Side-chain swaps in a minibinder against molybdenum cofactor biosynthesis protein B

The starting design is a helical minibinder of 84 residues that lays its second and third helices against molybdenum cofactor biosynthesis protein B from Phycisphaerae. All structures and effects on binding described here come from a computer model, and none has been measured.

Target sequence: MSYQQHQAQAAVIVAGIAIVTLSDTRTEADDTSGQSIRKSVEHAGHIVARYQLIRDEPAELRVVLEALLADASVDVILTNGGTGISRRDQTIDVIERVIDKPLPGYGELFRMLSWEQIGSGAMLSRACGGVARGKLLFAMPGSTKAVELAMSRLILPELKHLLKELRK

Starting binder: SRRELRELRRATRAFARELRRRARRRGNDRRLRAFARFLDALVDAGDIVRDDLIADGVSERDADRIVAEALRSRLERWREQVRQ

This is the structural model for those sequences.
Amino acid sequence: MSYQQHQAQAAVIVAGIAIVTLSDTRTEADDTSGQSIRKSVEHAGHIVARYQLIRDEPAELRVVLEALLADASVDVILTNGGTGISRRDQTIDVIERVIDKPLPGYGELFRMLSWEQIGSGAMLSRACGGVARGKLLFAMPGSTKAVELAMSRLILPELKHLLKELRK
Amino acid sequence: SRRELRELRRATRAFARELRRRARRRGNDRRLRAFARFLDALVDAGDIVRDDLIADGVSERDADRIVAEALRSRLERWREQVRQ
Repeated sequence: MSYQQHQAQAAVIVAGIAIVTLSDTRTEADDTSGQSIRKSVEHAGHIVARYQLIRDEPAELRVVLEALLADASVDVILTNGGTGISRRDQTIDVIERVIDKPLPGYGELFRMLSWEQIGSGAMLSRACGGVARGKLLFAMPGSTKAVELAMSRLILPELKHLLKELRK
Repeated sequence: SRRELRELRRATRAFARELRRRARRRGNDRRLRAFARFLDALVDAGDIVRDDLIADGVSERDADRIVAEALRSRLERWREQVRQ
């Protein structure tokens, strides 16, 4: 199959995206990171099927993730926030429990790229992702810089290819 | 409590039914129908999470409380959004 044919086939893939913001303090109006994710998803030709602003609570996240995993309109789940190392920061633990095929390279590349911006502070960047019940799930830190990095450099460039691979 | 969880499940499904009624009045509004489906999925998800907590050794009382709090938080937020 030619490169042009491969690109044309990938270009018709439209994903249903769920955006989940974890924050005890943000509202929908001031969720700049969630808005940035929405804009980049729509610019890339995908559909935001769900947006959820939830408290940074493990059970609330787990209930929302289970509902999104069961939703036929959702192909990709993107979470932001809750990725620190405090006792309350259990987002990564919840996400890792629902992932059935991890993509450790996502987190590794995120931290490598984050190093270029913030140096050793990249140690705290607990981004992770993988496959969960035939869907893609990516977690990223909640800052606008972190979501822009994850979306523009990692997730969106590969998203259509990853979805094509899942659907084989 | 178990009674509180049952009441929240019922209220969440009732809200989903109300959203479907509003969607029909608004020409089968896709956004409202999608919210209604998600609310039903959220109730089912609560059952899954409750069972997993119990399997992990959480008491039935605590599992009920944890799931009820999660459902209450989501239901209250959506009711406020729709009223606005």

The binder's second helix follows the target helix that carries Arg62, Val63, Val64, Glu66 and Ala67, with binder Asp52 and Asp56 forming salt bridges to target Arg62 and Arg97. Its third helix meets target Glu60 and the strand from Gln52 to Ile54. Each mutant is built on the running best and compared with it.

(1) The first mutant combines Leu42→Ala and Arg74→Phe. Binder Leu42 rests on target Val63 and Val64, while Arg74 hydrogen-bonds to target Gln52 and the Leu53 backbone, lies against Ile54 and Val64, and pairs with Glu60. Predicted affinity falls. Both new side chains only graze the target, so packing and polar bonds seem to be surrendered for little return.

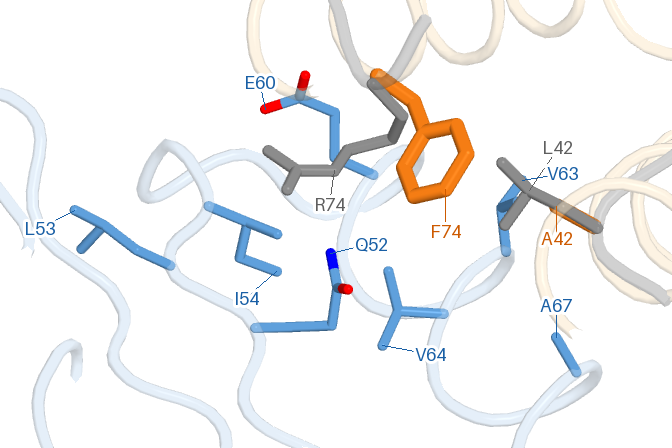
Arg74→Phe and Leu42→Ala near target Gln52, Glu60, Val63 and Val64, with old side chains in gray, new ones in orange and target residues in blue. Throughout, dashed lines are the polar contacts of just the one model drawn; some don't hold up in repeat predictions, and the text doesn't count them.

(2) Glu69→Asp shortens a binder residue with no lasting target contact, and Ala70→Leu enlarges one that sits against target Glu60. This mutant is predicted to bind worse. The model cannot place it reliably. Leucine may be too large for the space beside Glu60, although the two swaps are not separated.

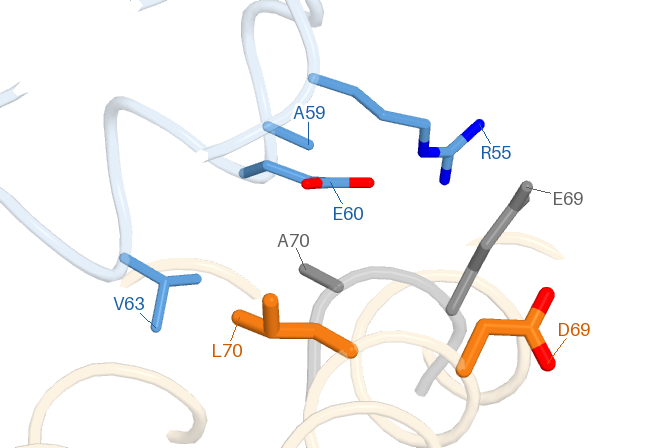
Ala70→Leu and Glu69→Asp, with target Arg55, Ala59, Glu60 and Val63.

(3) Arg33→Asp is paired with Phe38→Trp. Binder Arg33 has no regular partner on the target, whereas Phe38 lies on target Gln52, Ala67 and Leu68. The pair is expected to enhance affinity, and both swaps enter the running best. Trp38 keeps those neighbours and reaches target Arg50, while Asp33 stays clear. Binder Leu42 and Trp78 lose their packing on target Val63 and Gln52, respectively. The broader ring is a plausible source of the gain, but the charge reversal could contribute.

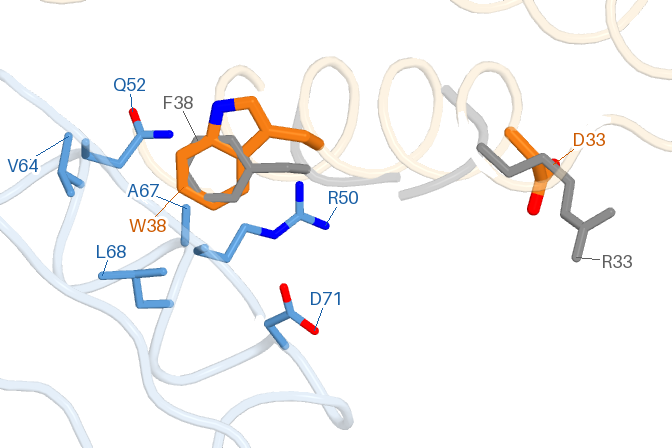
Phe38→Trp and Arg33→Asp, with target Arg50, Gln52, Ala67 and Leu68.

(4) Gly46→Glu and Gln81→Phe alter binder residues that just brush target Val63 and Glu28, respectively. Predicted affinity falls steeply, and no dependable binding arrangement emerges. A charged side chain crowded against a valine is one possible cause, and a nonpolar ring facing a carboxylate is another.

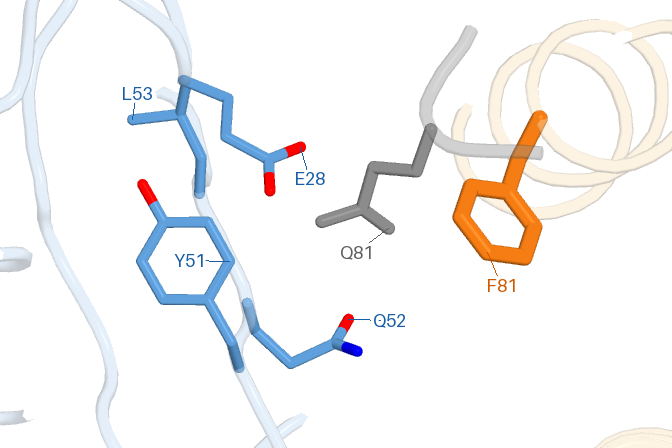
Gln81→Phe laid onto the earlier design's pose, near target Glu28, Tyr51, Gln52 and Leu53.

(5) The single swap Ile48→Phe replaces a binder side chain that leans on target Glu66. The mutant is inferior by the score. Phe48 still meets Glu66, but binder Ala41 loses its packing on target Ala67, and binder Arg74 on target Val64. The ring may shift the binder enough to loosen distant contacts.

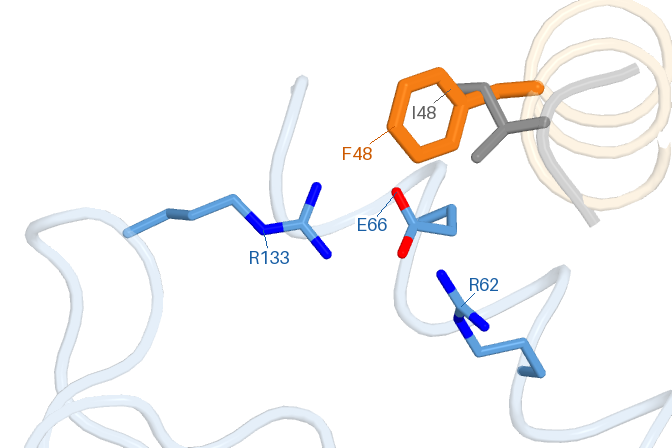
Ile48→Phe beside target Arg62, Glu66 and Arg133.

(6) Asp52→Pro changes the binder residue that forms a salt bridge with target Arg62. It is predicted to be strongly deleterious, leaving the binder's placement uncertain. Proline has neither a charge nor a backbone amide hydrogen, so it probably both removes the ion pair and distorts the second helix.

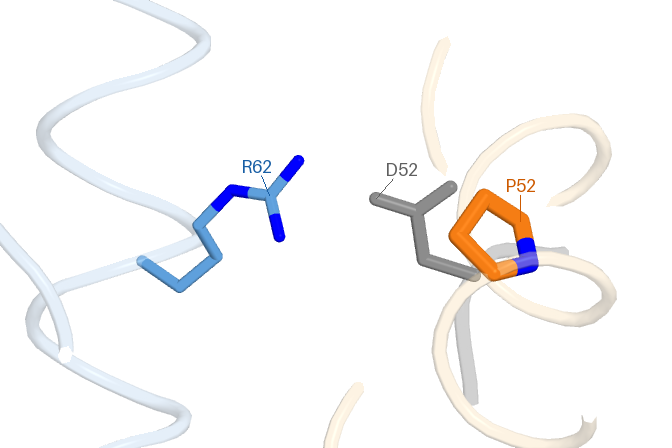
Asp52→Pro superimposed on the earlier design's pose, next to target Arg62.

(7) Val49→Gly comes with Gln81→Leu. Binder Val49 nestles against target Arg62 and Val63, and Gln81 skims target Glu28. The mutant is predicted to bind much worse, with no trustworthy model of the complex. Glycine would leave a gap and make the helix more flexible, though Leu81 may share the responsibility.

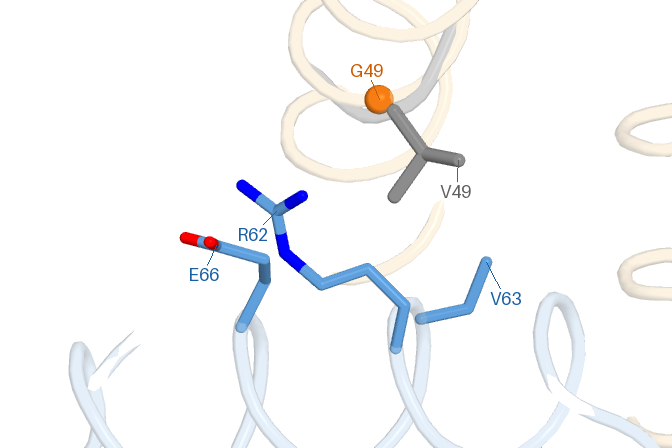
Val49→Gly placed on the earlier design's pose, with target Arg62, Val63 and Glu66.

(8) Leu8→Glu, in the binder's first helix, and Phe35→Val, in its second, replace residues with no sustained target contact. Predicted affinity rises sharply, and both swaps are carried forward. Neither new residue engages the target. Elsewhere, binder Leu42 gains packing on target Val64 and binder Val49 on target Glu66, while binder Ala41 and Arg74 ease away from target Ala67 and Val64. These shifts hardly explain so large a gain, which may arise from how the binder's own helices fit together.

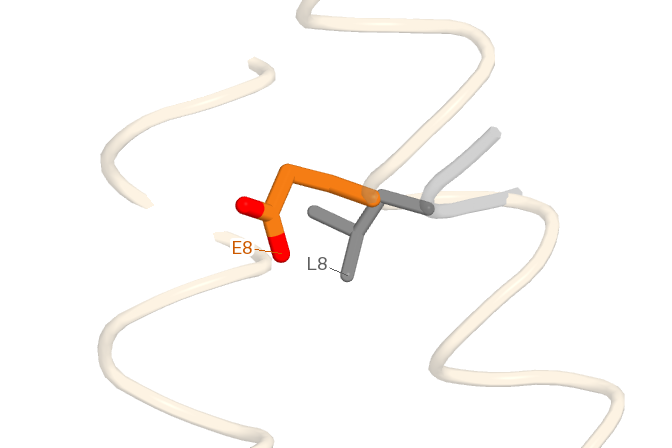
Leu8→Glu, with no target residue near enough to be drawn.

(9) Ala34→Tyr accompanies Arg74→Trp. Binder Ala34 lies at the fringe of target Arg50, and Arg74 bonds to target Gln52, Leu53 and Glu60 while resting on Ile54. The combination is expected to reduce affinity greatly. Tyr34 makes a backbone hydrogen bond to Arg50, and Trp74 covers target Ile54, Glu60, Val63 and Val64, with a hydrogen bond to Glu60. However, the strand bonds and salt bridge at 74 disappear, and binder Ala70 and Ser73 lose contacts with target Ala59 and Glu60. The bulky ring may displace the third helix, though Tyr34 cannot be excluded as a cause.

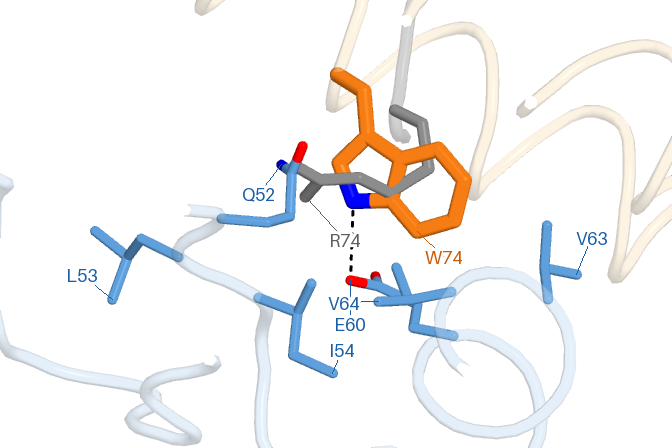
Arg74→Trp among target Gln52, Ile54, Glu60, Val63 and Val64.

(10) In this mutant Trp38→Phe joins Val49→Phe. Binder Trp38 covers target Arg50, Gln52, Ala67 and Leu68 and now hydrogen-bonds to Gln52, while Val49 touches target Arg62, Val63 and Glu66. By the score it is far inferior, and its position on the target is unresolved. Phenylalanine cannot donate the hydrogen bond at 38 and may be too bulky at 49.

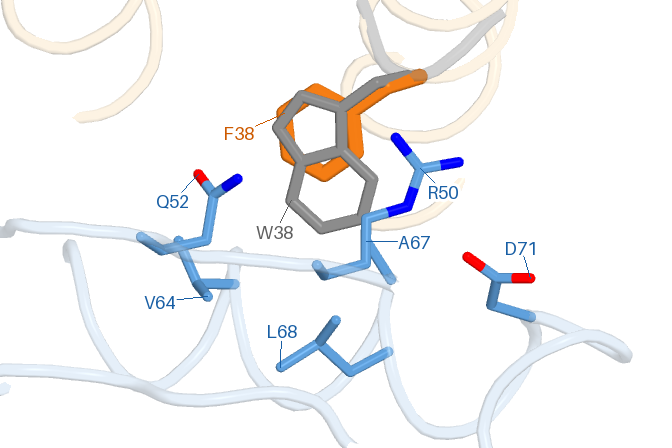
Trp38→Phe overlaid on the earlier design's pose, with target Arg50, Gln52, Ala67 and Leu68.

(11) Arg74→Lys keeps the positive charge of the binder residue that links target Gln52, Leu53, Ile54 and Glu60. Predicted affinity drops by a wide margin. Lys74 bonds to Gln52 and lies on Ile54 and Val64, but misses both the Leu53 backbone and the Glu60 salt bridge. A charge here probably pays for its partial burial only when well paired, which arginine's branched head manages better.

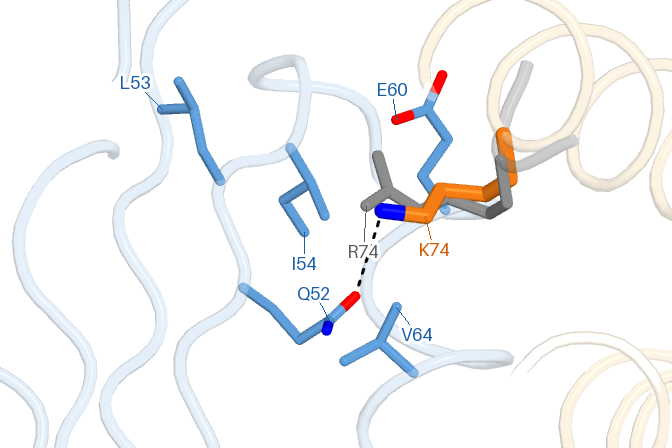
Arg74→Lys with target Gln52, Leu53, Ile54, Glu60 and Val64.

(12) Val49→Trp alone changes the binder residue set among target Arg62, Val63 and Glu66. The mutant is predicted to bind far worse, and the model finds no convincing way to seat it. Together with the glycine and phenylalanine mutants, this suggests a snug site suited to a side chain of about valine's size.

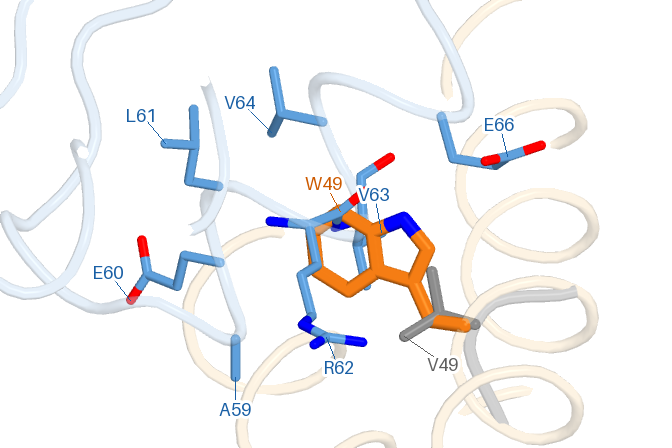
Val49→Trp laid onto the earlier design's pose, against target Arg62, Val63 and Glu66.

(13) Trp38→Phe returns, now with Asp62→Glu. Binder Trp38 spans target Arg50, Gln52, Ala67 and Leu68, whereas binder Asp62 has no stable contact. The pair is predicted to be deleterious. Phe38 keeps the same neighbours without the hydrogen bond to Gln52, and Glu62 remains off the target. Binder Ala34 gains a backbone bond to target Arg50, but binder Val49 slips off target Glu66. The result again points to tryptophan at 38, without isolating it.

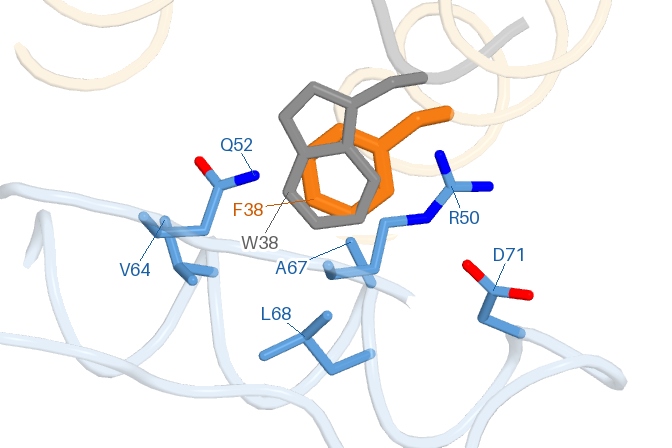
Trp38→Phe with target Arg50, Gln52, Ala67 and Leu68.

(14) Arg74→Leu replaces the binder residue that bonds to target Gln52, Leu53 and Glu60 and rests on Ile54. The mutant is superior by the score and becomes the running best. Leu74 settles on target Val63 and Val64. Binder Arg77 takes over the bond to the Leu53 backbone, and binder Trp78 now touches and hydrogen-bonds to Gln52, on which binder Trp38 no longer packs. Leucine probably suits the two valines because it buries no charge, as lysine may, and is more compact than the aromatic rings, while its neighbours satisfy the strand.

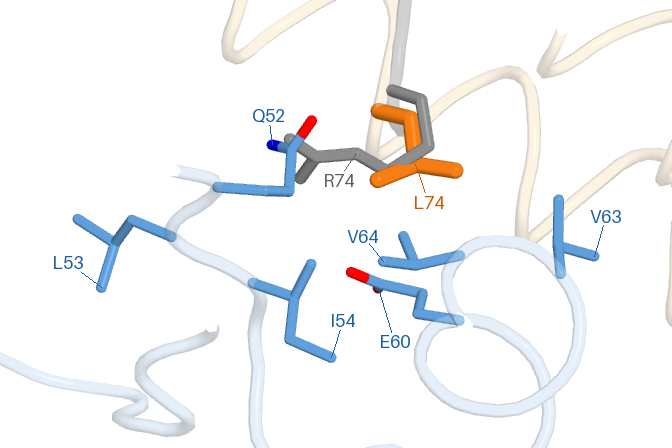
Arg74→Leu with target Gln52, Leu53, Glu60, Val63 and Val64.

(15) Leu71→Ser and Gln81→Arg change binder residues in only glancing contact with target Val63 and Glu28, respectively. The pair is predicted to be neutral and is not retained. Arg81 forms a salt bridge with Glu28 and a hydrogen bond to the target Tyr51 backbone, while Ser71 leaves the interface. Binder Asp52 loses its bridge to target Arg62, and binder Ser73 its packing on target Glu60, so gains and losses may cancel.

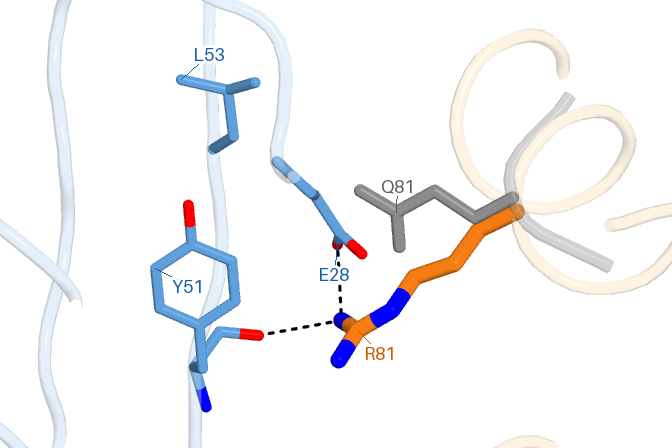
Gln81→Arg near target Glu28, Tyr51 and Leu53.

(16) Ala41→Pro is combined with Arg77→Thr. Binder Ala41 lightly touches target Ala67, and Arg77 lies along target Leu53 and bonds to its backbone. These swaps are expected to reduce affinity. Pro41 remains marginal, and Thr77 keeps the packing without the bond. Binder Arg31 newly pairs with target Glu28, and binder Leu74 reaches target Ile54 and Glu60, apparently without compensating. Either the missing bond or a proline within the helix could account for the decline.

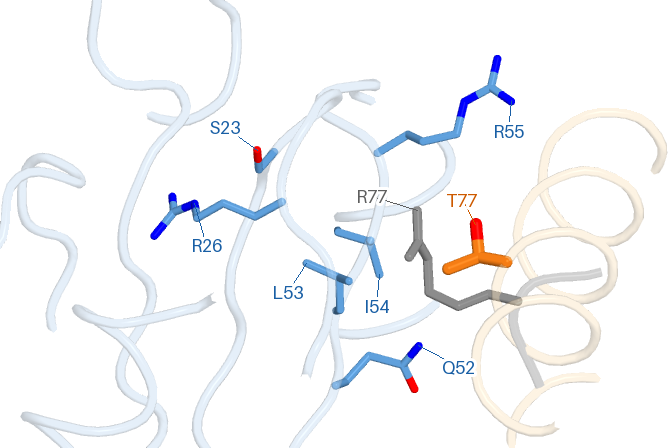
Arg77→Thr with target Arg26, Gln52, Leu53 and Arg55.

(17) Glu69→Ser and Ser73→Glu move an acid along the binder's third helix. Glu69 grazes target Arg55, while Ser73 hydrogen-bonds to target Arg55 and Glu60. Predicted affinity is essentially unchanged, and the running best stays. Ser69 makes no lasting contact, and Glu73 pairs with Arg55 but sits close to the similarly charged Glu60, so attraction and repulsion may balance. Target Arg62 also exchanges binder Asp52 for Asp56 as its salt-bridge partner and meets binder Leu53.

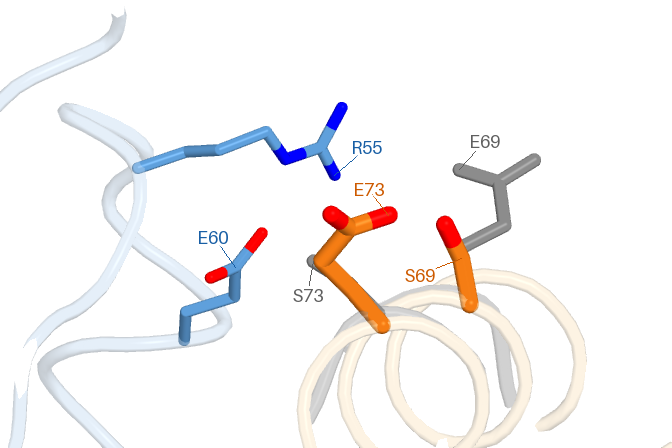
Ser73→Glu and Glu69→Ser beside target Arg55 and Glu60.

(18) Ala70→Asp is made together with Leu74→Asn. Binder Ala70 sits on target Ala59 and Glu60, and Leu74 on target Val63 and Val64. The mutant is predicted to bind much worse, and no reliable complex is obtained. Aspartate would probably repel Glu60, and asparagine would bring a polar amide against the valines, so either swap could be responsible.

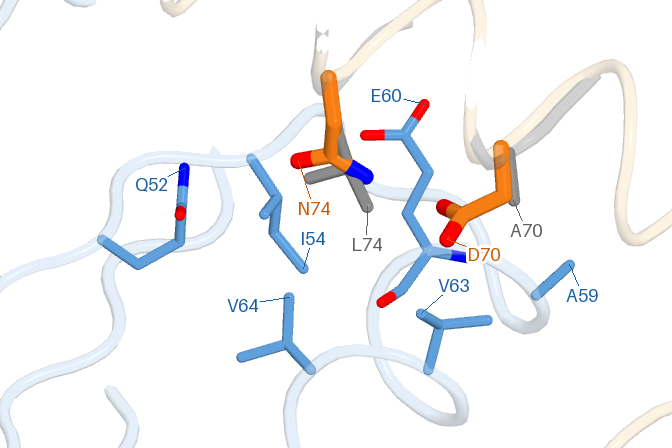
Ala70→Asp and Leu74→Asn set on the earlier design's pose, with target Ala59, Glu60, Val63 and Val64.

The best design overall is mutant 14, which carries Leu8→Glu, Arg33→Asp, Phe35→Val, Phe38→Trp and Arg74→Leu. It is predicted to bind far better than the starting design, and its interface is modelled with confidence.

Final binder: SRRELREERRATRAFARELRRRARRRGNDRRLDAVARWLDALVDAGDIVRDDLIADGVSERDADRIVAEALRSLLERWREQVRQ

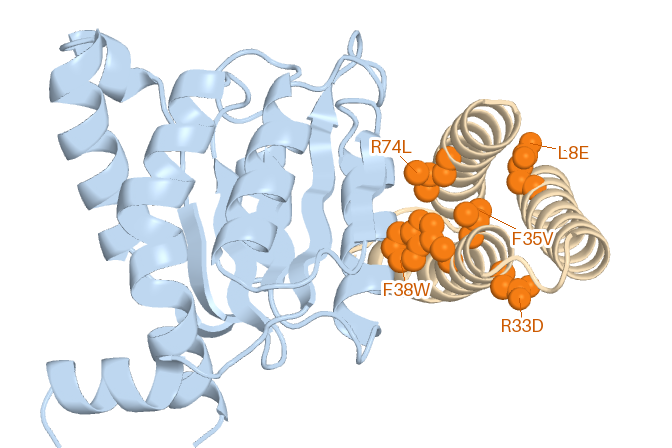
The whole final complex, with the target in pale blue, the binder in pale orange and the side chains that differ from the start as orange spheres.

The predictions favor a binder that covers target Val63, Val64 and Ala67 with modestly sized nonpolar side chains, here Leu42, Ala45, Val49 and Leu74. Single swaps rank leucine above arginine and lysine at binder position 74, valine above tryptophan at 49, and isoleucine above phenylalanine at 48. The favored large ring is binder Trp38, which spans target Arg50, Val64, Ala67 and Leu68 and bonds to Gln52, although it is only ever tested alongside other swaps. The same caveat applies to a small, uncharged Ala70 beside target Glu60, and to binder Glu8 and Val35, which together bring a large predicted gain from outside the interface.

Around this core, the favored design offers hydrogen bonds from binder Ser73 to target Arg55 and Glu60, from binder Arg77 to the target Leu53 backbone, and from binder Trp78 to target Gln52. Binder Asp52 and Asp56 answer target Arg62 and Arg97, but mutants with new salt bridges at the rim show no net predicted benefit. The predictions weigh against proline in the second helix, glycine or an aromatic ring at binder position 49, added bulk or negative charge at 70, and an aromatic ring or poorly paired polar group at 74.